# Minibinder design review: a TACK group ferredoxin family protein

The target is a ferredoxin family protein from the TACK group.

Target sequence: MDIPREEIPWFPSINYEKCIGCLTCVKMCPHNVYDVEGNAPRPVVKNPYECVIGCQSCARMCPNSAINFPSTEELKKTLRELRQKYSR

Starting binder sequence: RSAREEIIEAMKIMAKIASEKDRKVFEEFIEIVRKNPASAEEAFEEIVRKNPPSDEVVEDMKDLAEIFVEVNS

Here is the predicted structure of the unmutated complex.
Amino acid sequence: MDIPREEIPWFPSINYEKCIGCLTCVKMCPHNVYDVEGNAPRPVVKNPYECVIGCQSCARMCPNSAINFPSTEELKKTLRELRQKYSR
Amino acid sequence: RSAREEIIEAMKIMAKIASEKDRKVFEEFIEIVRKNPASAEEAFEEIVRKNPPSDEVVEDMKDLAEIFVEVNS
Repeated sequence: MDIPREEIPWFPSINYEKCIGCLTCVKMCPHNVYDVEGNAPRPVVKNPYECVIGCQSCARMCPNSAINFPSTEELKKTLRELRQKYSR
Repeated sequence: RSAREEIIEAMKIMAKIASEKDRKVFEEFIEIVRKNPASAEEAFEEIVRKNPPSDEVVEDMKDLAEIFVEVNS
């Protein structure tokens, strides 16, 4: 049984105190998770559930380490709980 | 797309940002895992032992292998 994507809280969070507005995350993400907002401009998480579960490549590419994801342990715990809810 | 296919896609995206050498190691891991889903942790250990990539890539491969085992169990 498939777990609904919207039940899995895996998507980037942007720390705007660290973000320099380079838009690397917008340009590199192949799944259109990000969009651009404002005149400054700055990235926003427009489509959080388009983020591929387990992927954190944008966090690795961010030059100022402004992008955060849940830990691997948090994701595993969430998946374990959801699997039980939707399994069998 | 299944949870298994989702994690494979994550692996492919993470591989693309790696150096050419480390990307090749990551891609070998992806192919083995696609063919033998139950062997993800064993495949990780064997591939890293044979052709150790950079420590950063090792950590990312390990995390993805563990998540893959979780969705595939």

All structures and outcomes here are computational predictions, and none has been confirmed by experiment.

## 1. I13Y

I13Y gives a much poorer predicted binder than the starting sequence. On binder helix 1, I13 rests against target P30, V52 and C55. With tyrosine the binder cannot be placed reliably, suggesting that this spot has too little room for an aromatic ring.

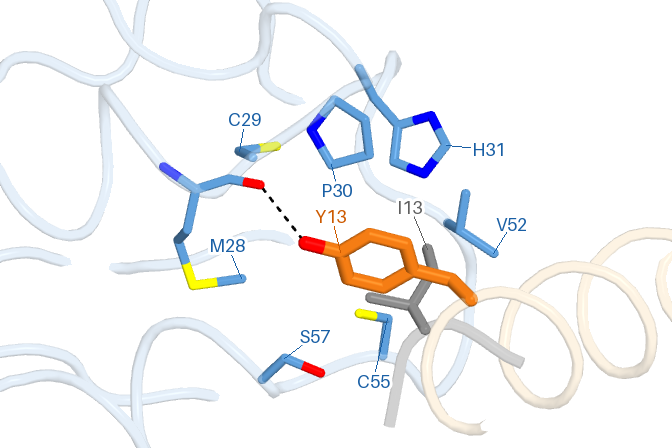
I13Y near target P30, V52 and C55, with the old side chain in gray, the new one in orange and target residues in blue. Each close-up shows one of several predicted models, with close polar atoms joined by dashes; some don't hold up in repeat predictions, and the text doesn't count them.

## 2. I13W

I13W is expected to reduce affinity sharply. Tryptophan keeps target P30 and reaches M28, but leaves V52 and C55. Binder E9 also loses its hydrogen bond to target H31, and binder M14 loses target Q56. Excess bulk again seems likely, and I13 stays.

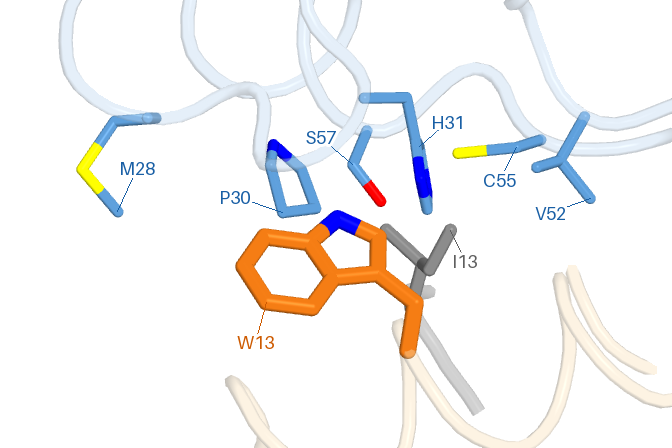
I13W beside target M28, P30, V52 and C55.

## 3. S73P

S73P is predicted to weaken binding and is dropped. The binder's terminal serine hydrogen bonds to target R83, whereas proline, which lacks a hydroxyl, makes no lasting contact. Other contacts rearrange too, so the missing bond may be only part of the cost.

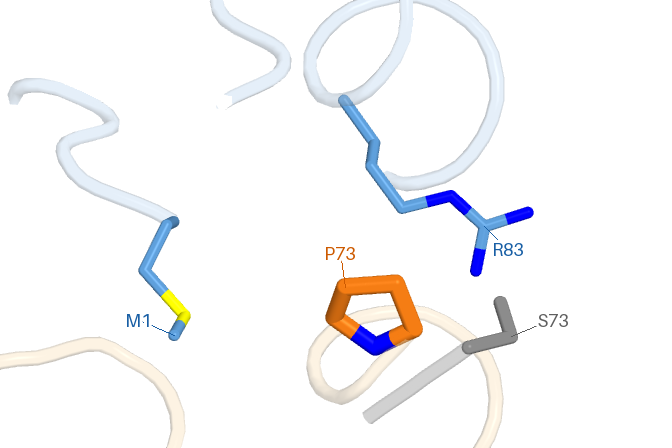
S73P near target M1 and R83.

## 4. E70H

E70H is expected to hurt considerably. On binder helix 4, E70 forms salt bridges with target R80 and R83 and touches L79. Histidine offers hydrogen bonds to target R80 and the K76 backbone, but loses both bridges and L79. This basic patch appears to prefer a negative charge, and E70 is retained.

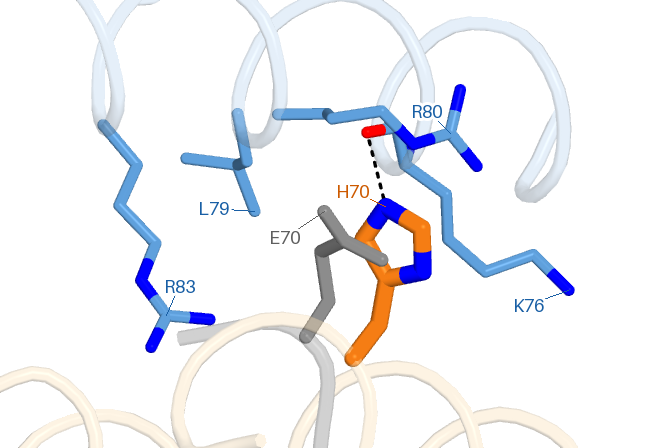
E70H among target K76, L79, R80 and R83.

## 5. E66Y

The E66Y design is a far poorer predicted binder and is set aside. On binder helix 4, E66 pairs with target K76, despite lying near the acidic target E73. Tyrosine leans on target K76 and hydrogen bonds to R80, but the salt bridge disappears, and binder M14 and I67 lose contacts. Both lost charge and added bulk may contribute.

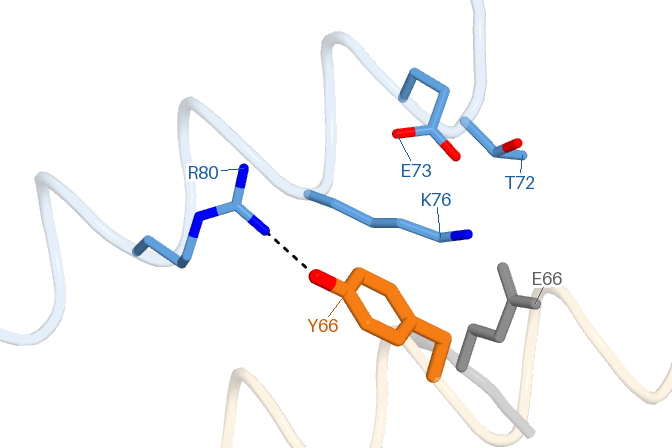
E66Y alongside target E73, K76 and R80.

## 6. E59K

E59K is expected to enhance affinity and enters the parent sequence. On binder helix 4, E59 has no stable target contact, and lysine merely puts a positive charge near target R60. That would ordinarily be repulsive, so the contacts do not explain the gain.

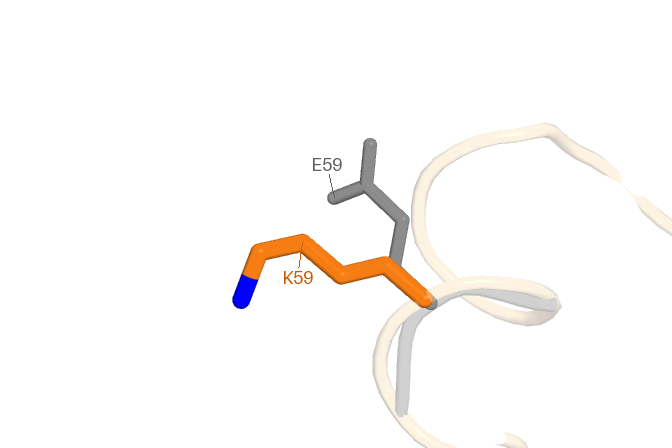
E59K, with no target residue near enough to be drawn.

## 7. A3L

A3L is predicted to strengthen binding and is carried forward. Near the start of binder helix 1, alanine makes no consistent contact, while leucine reaches target L79, which binder E70 no longer touches. Binder S73 also gains a backbone hydrogen bond to target R83. The longer side chain plausibly covers more hydrophobic surface.

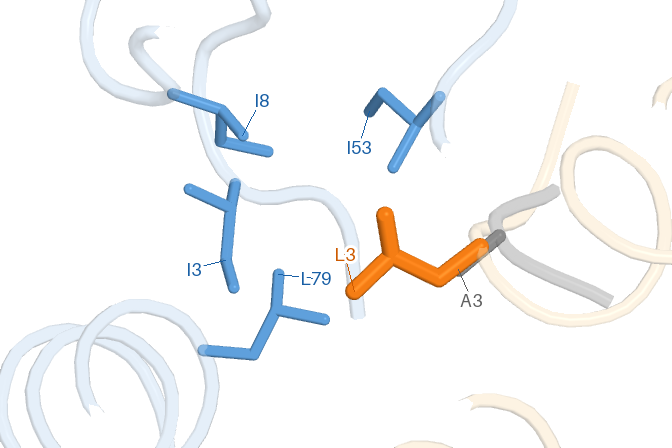
A3L near target I3, I8, I53 and L79.

## 8. A10H

With A10H, predicted binding weakens greatly, so the parent sequence stands. A10 on binder helix 1 fits against target G54 and C55, and histidine leaves the binder without a credible placement. The helix probably approaches too closely here to admit a ring.

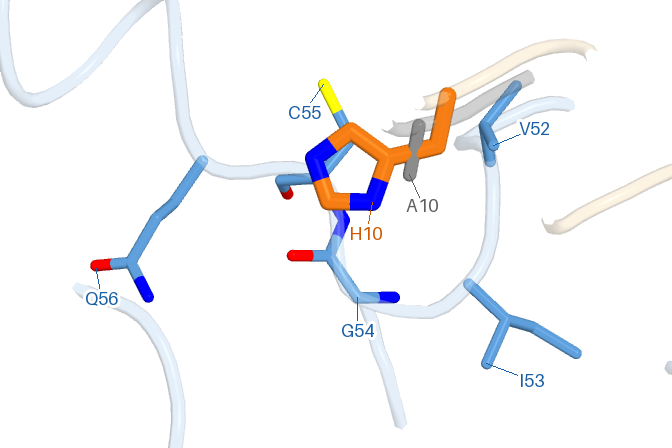
A10H facing target G54, C55 and Q56.

## 9. L3K+D63S

L3K+D63S leaves expected affinity about level and is not adopted. Binder K3 trades target L79 for I8 and I53 and hydrogen bonds to the target I3 backbone. On binder helix 4, S63 preserves aspartate's hydrogen bond and packing with target T72. Both mutations may be tolerated, or their effects may cancel.

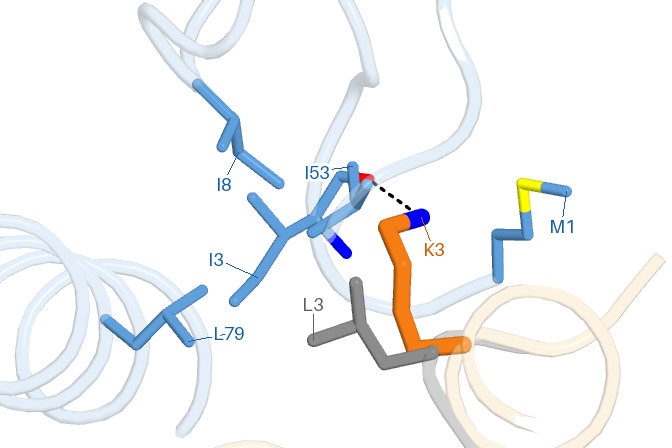
L3K among target I3, I8, I53 and L79.

## 10. K59M

K59M makes little difference to predicted binding, and K59 stays. Methionine removes the like charge near target R60 and finds no steady partner. Since a neutral residue does about as well, the earlier gain may come from removing glutamate rather than adding lysine.

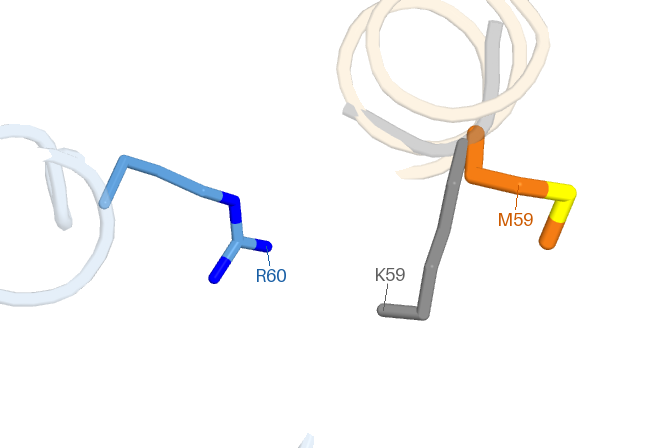
K59M near target R60.

## 11. E6Y

E6Y is expected to reduce affinity and is discarded. On binder helix 1, E6 touches target I53 and hydrogen bonds to its backbone. Tyrosine lies against target V52 and I53 without that bond. The ring may fit this surface awkwardly, though the contacts do not settle the cause.

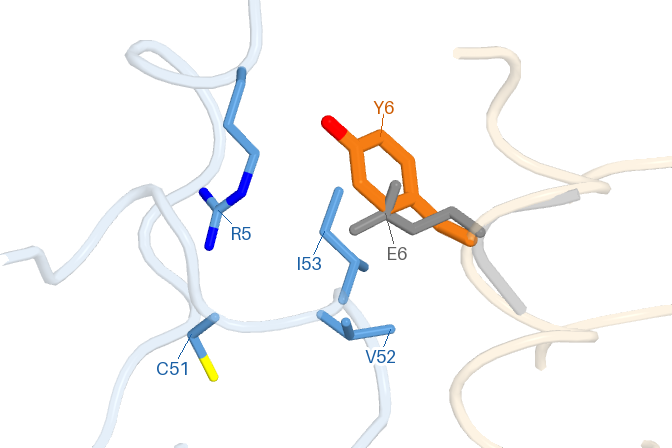
E6Y beside target R5, V52 and I53.

## 12. I13N+I17V

I13N+I17V yields a better predicted binder and becomes the parent sequence. On binder helix 1, N13 gives up target P30 and V52, keeps C55 and hydrogen bonds to H31, while binder E9 loses its own bond to that histidine. One turn along, binder V17 retains target S57 and M61 but releases R60.

A compact polar residue may suit position 13 in a way the aromatics do not, but neither mutation can be credited separately.

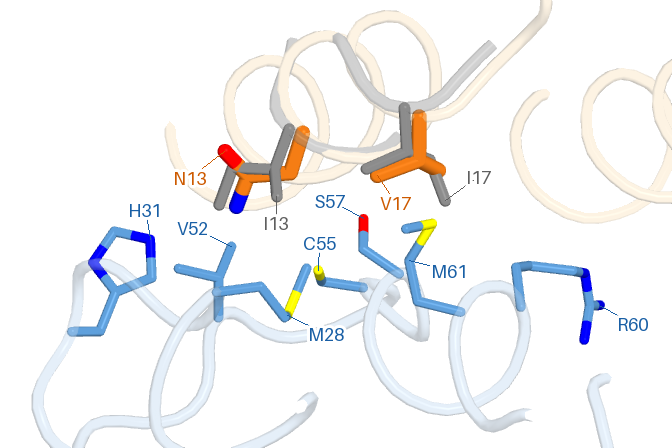
I13N+I17V against target H31, C55, S57, R60 and M61.

## 13. E6I

E6I is expected to help and joins the parent sequence. Isoleucine keeps contact with target I53, losing the backbone hydrogen bond and V52, while binder L64 leaves target G54. The hydrogen bond therefore looks dispensable. Given the tyrosine result, a compact aliphatic group may be the better match for target I53.

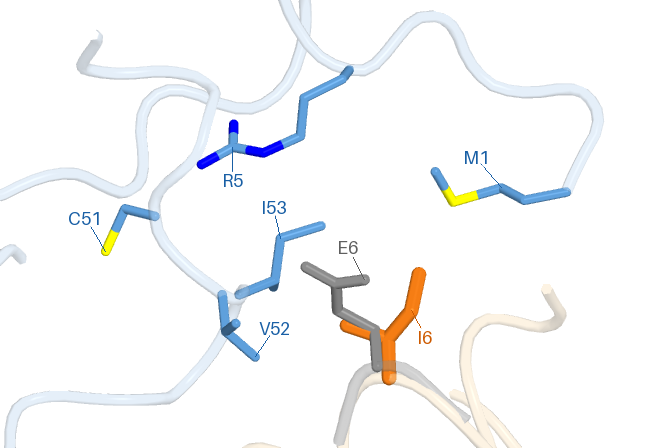
E6I beside target R5, V52 and I53.

## 14. S73Q

Predicted affinity is essentially unchanged by S73Q, so serine remains. At the binder's terminus, glutamine still hydrogen bonds to target R83, although the backbone bond is lost. Binder E70 gains a salt bridge to that arginine, while binder L3 loses target L79 and R83, changes that may offset one another.

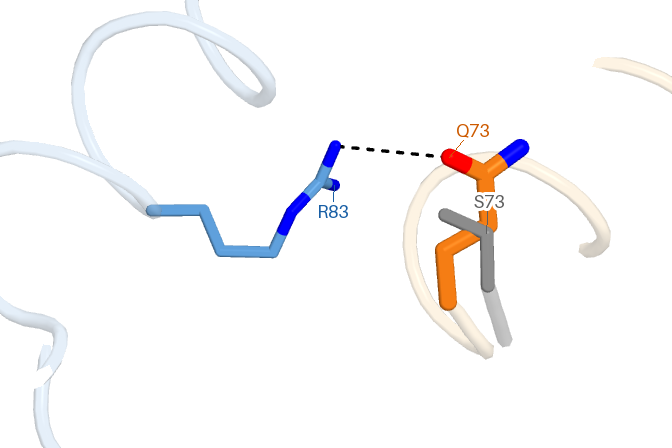
S73Q next to target R83.

## 15. L3M+I67S

L3M+I67S is predicted to weaken binding severely and is not kept. Binder M3 holds on to target L79 and R83 and exchanges M1 for I3. On binder helix 4, S67 abandons isoleucine's contacts with target T72 and L75 and touches K76 instead. The binder shifts, and its I7 and A10 lose the target's I53 to C55 stretch. Removing a hydrophobic anchor at 67 is a plausible cause, but neither mutation is tested alone.

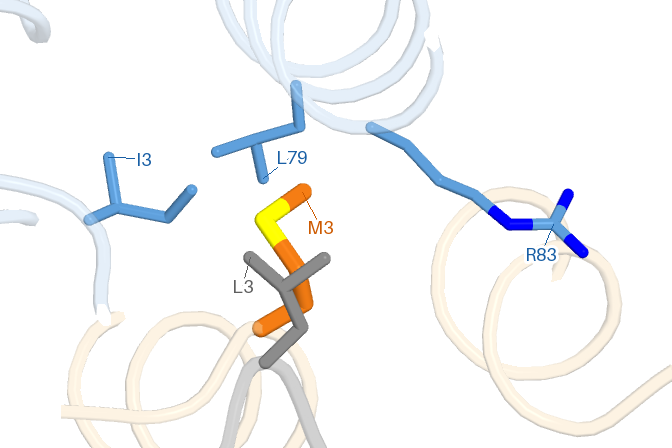
L3M near target I3, L79 and R83, with the old binder superimposed on the new pose.

## 16. K24R+E56Q

K24R+E56Q is expected to be roughly neutral, and the parent sequence is unchanged. Position 24, on binder helix 2, has no persistent target contact with either residue. On binder helix 4, Q56 still lies against target R60 but loses the salt bridge, suggesting that this charge pair is not essential.

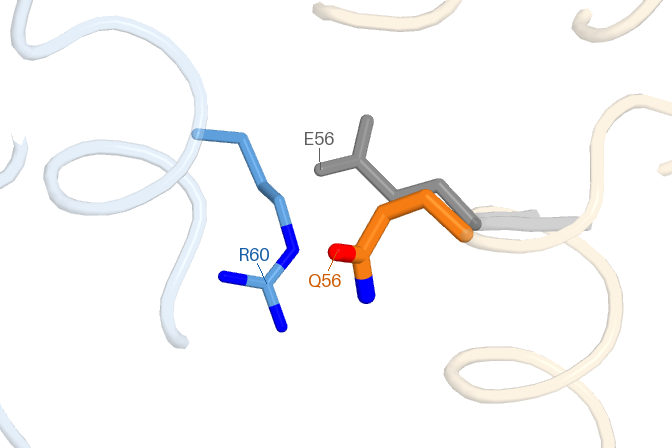
E56Q next to target R60.

## The resulting design and what the target wants

The best design is design 13, which carries A3L+E6I+I13N+I17V+E59K. It is a far better predicted binder than the starting sequence, and its interface is modelled with confidence.

Final binder sequence: RSLREIIIEAMKNMAKVASEKDRKVFEEFIEIVRKNPASAEEAFEEIVRKNPPSDEVVKDMKDLAEIFVEVNS

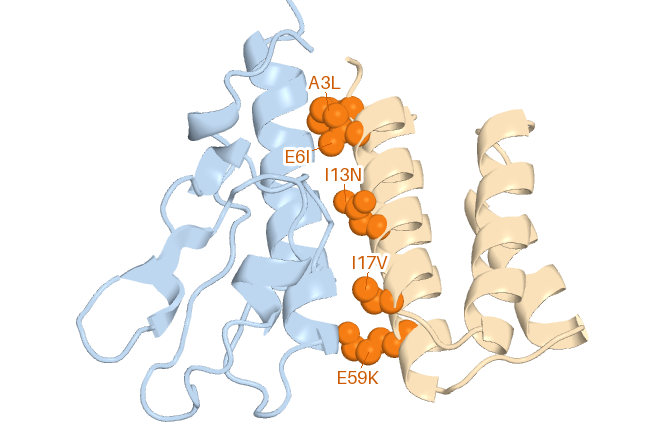
The final complex, with the target in pale blue, the binder in pale orange and side chains that differ from the start as orange spheres.

The predictions favor an interface carried by binder helices 1 and 4. Helix 1 follows the target's V52 to Q56 loop and nearby surface, with leucine at 3, isoleucine at 6 and a small alanine at 10. Binder N13 and V17 are favored as a pair, with the asparagine bonding to target H31. Binder I7 and M14 also contact the loop, but alternatives are untested. Bulky rings at 6, 10 and 13 are best avoided, since each one tried reduces predicted affinity.

On helix 4, the predictions favor glutamates at 66 and 70, facing target K76, R80 and R83, and probably a hydrophobic residue at 67 against target T72 and L75. Position 59 does better with lysine or methionine than with glutamate, for reasons the contacts leave open. At binder position 73, they favor serine or glutamine, which can hydrogen bond to target R83, over proline.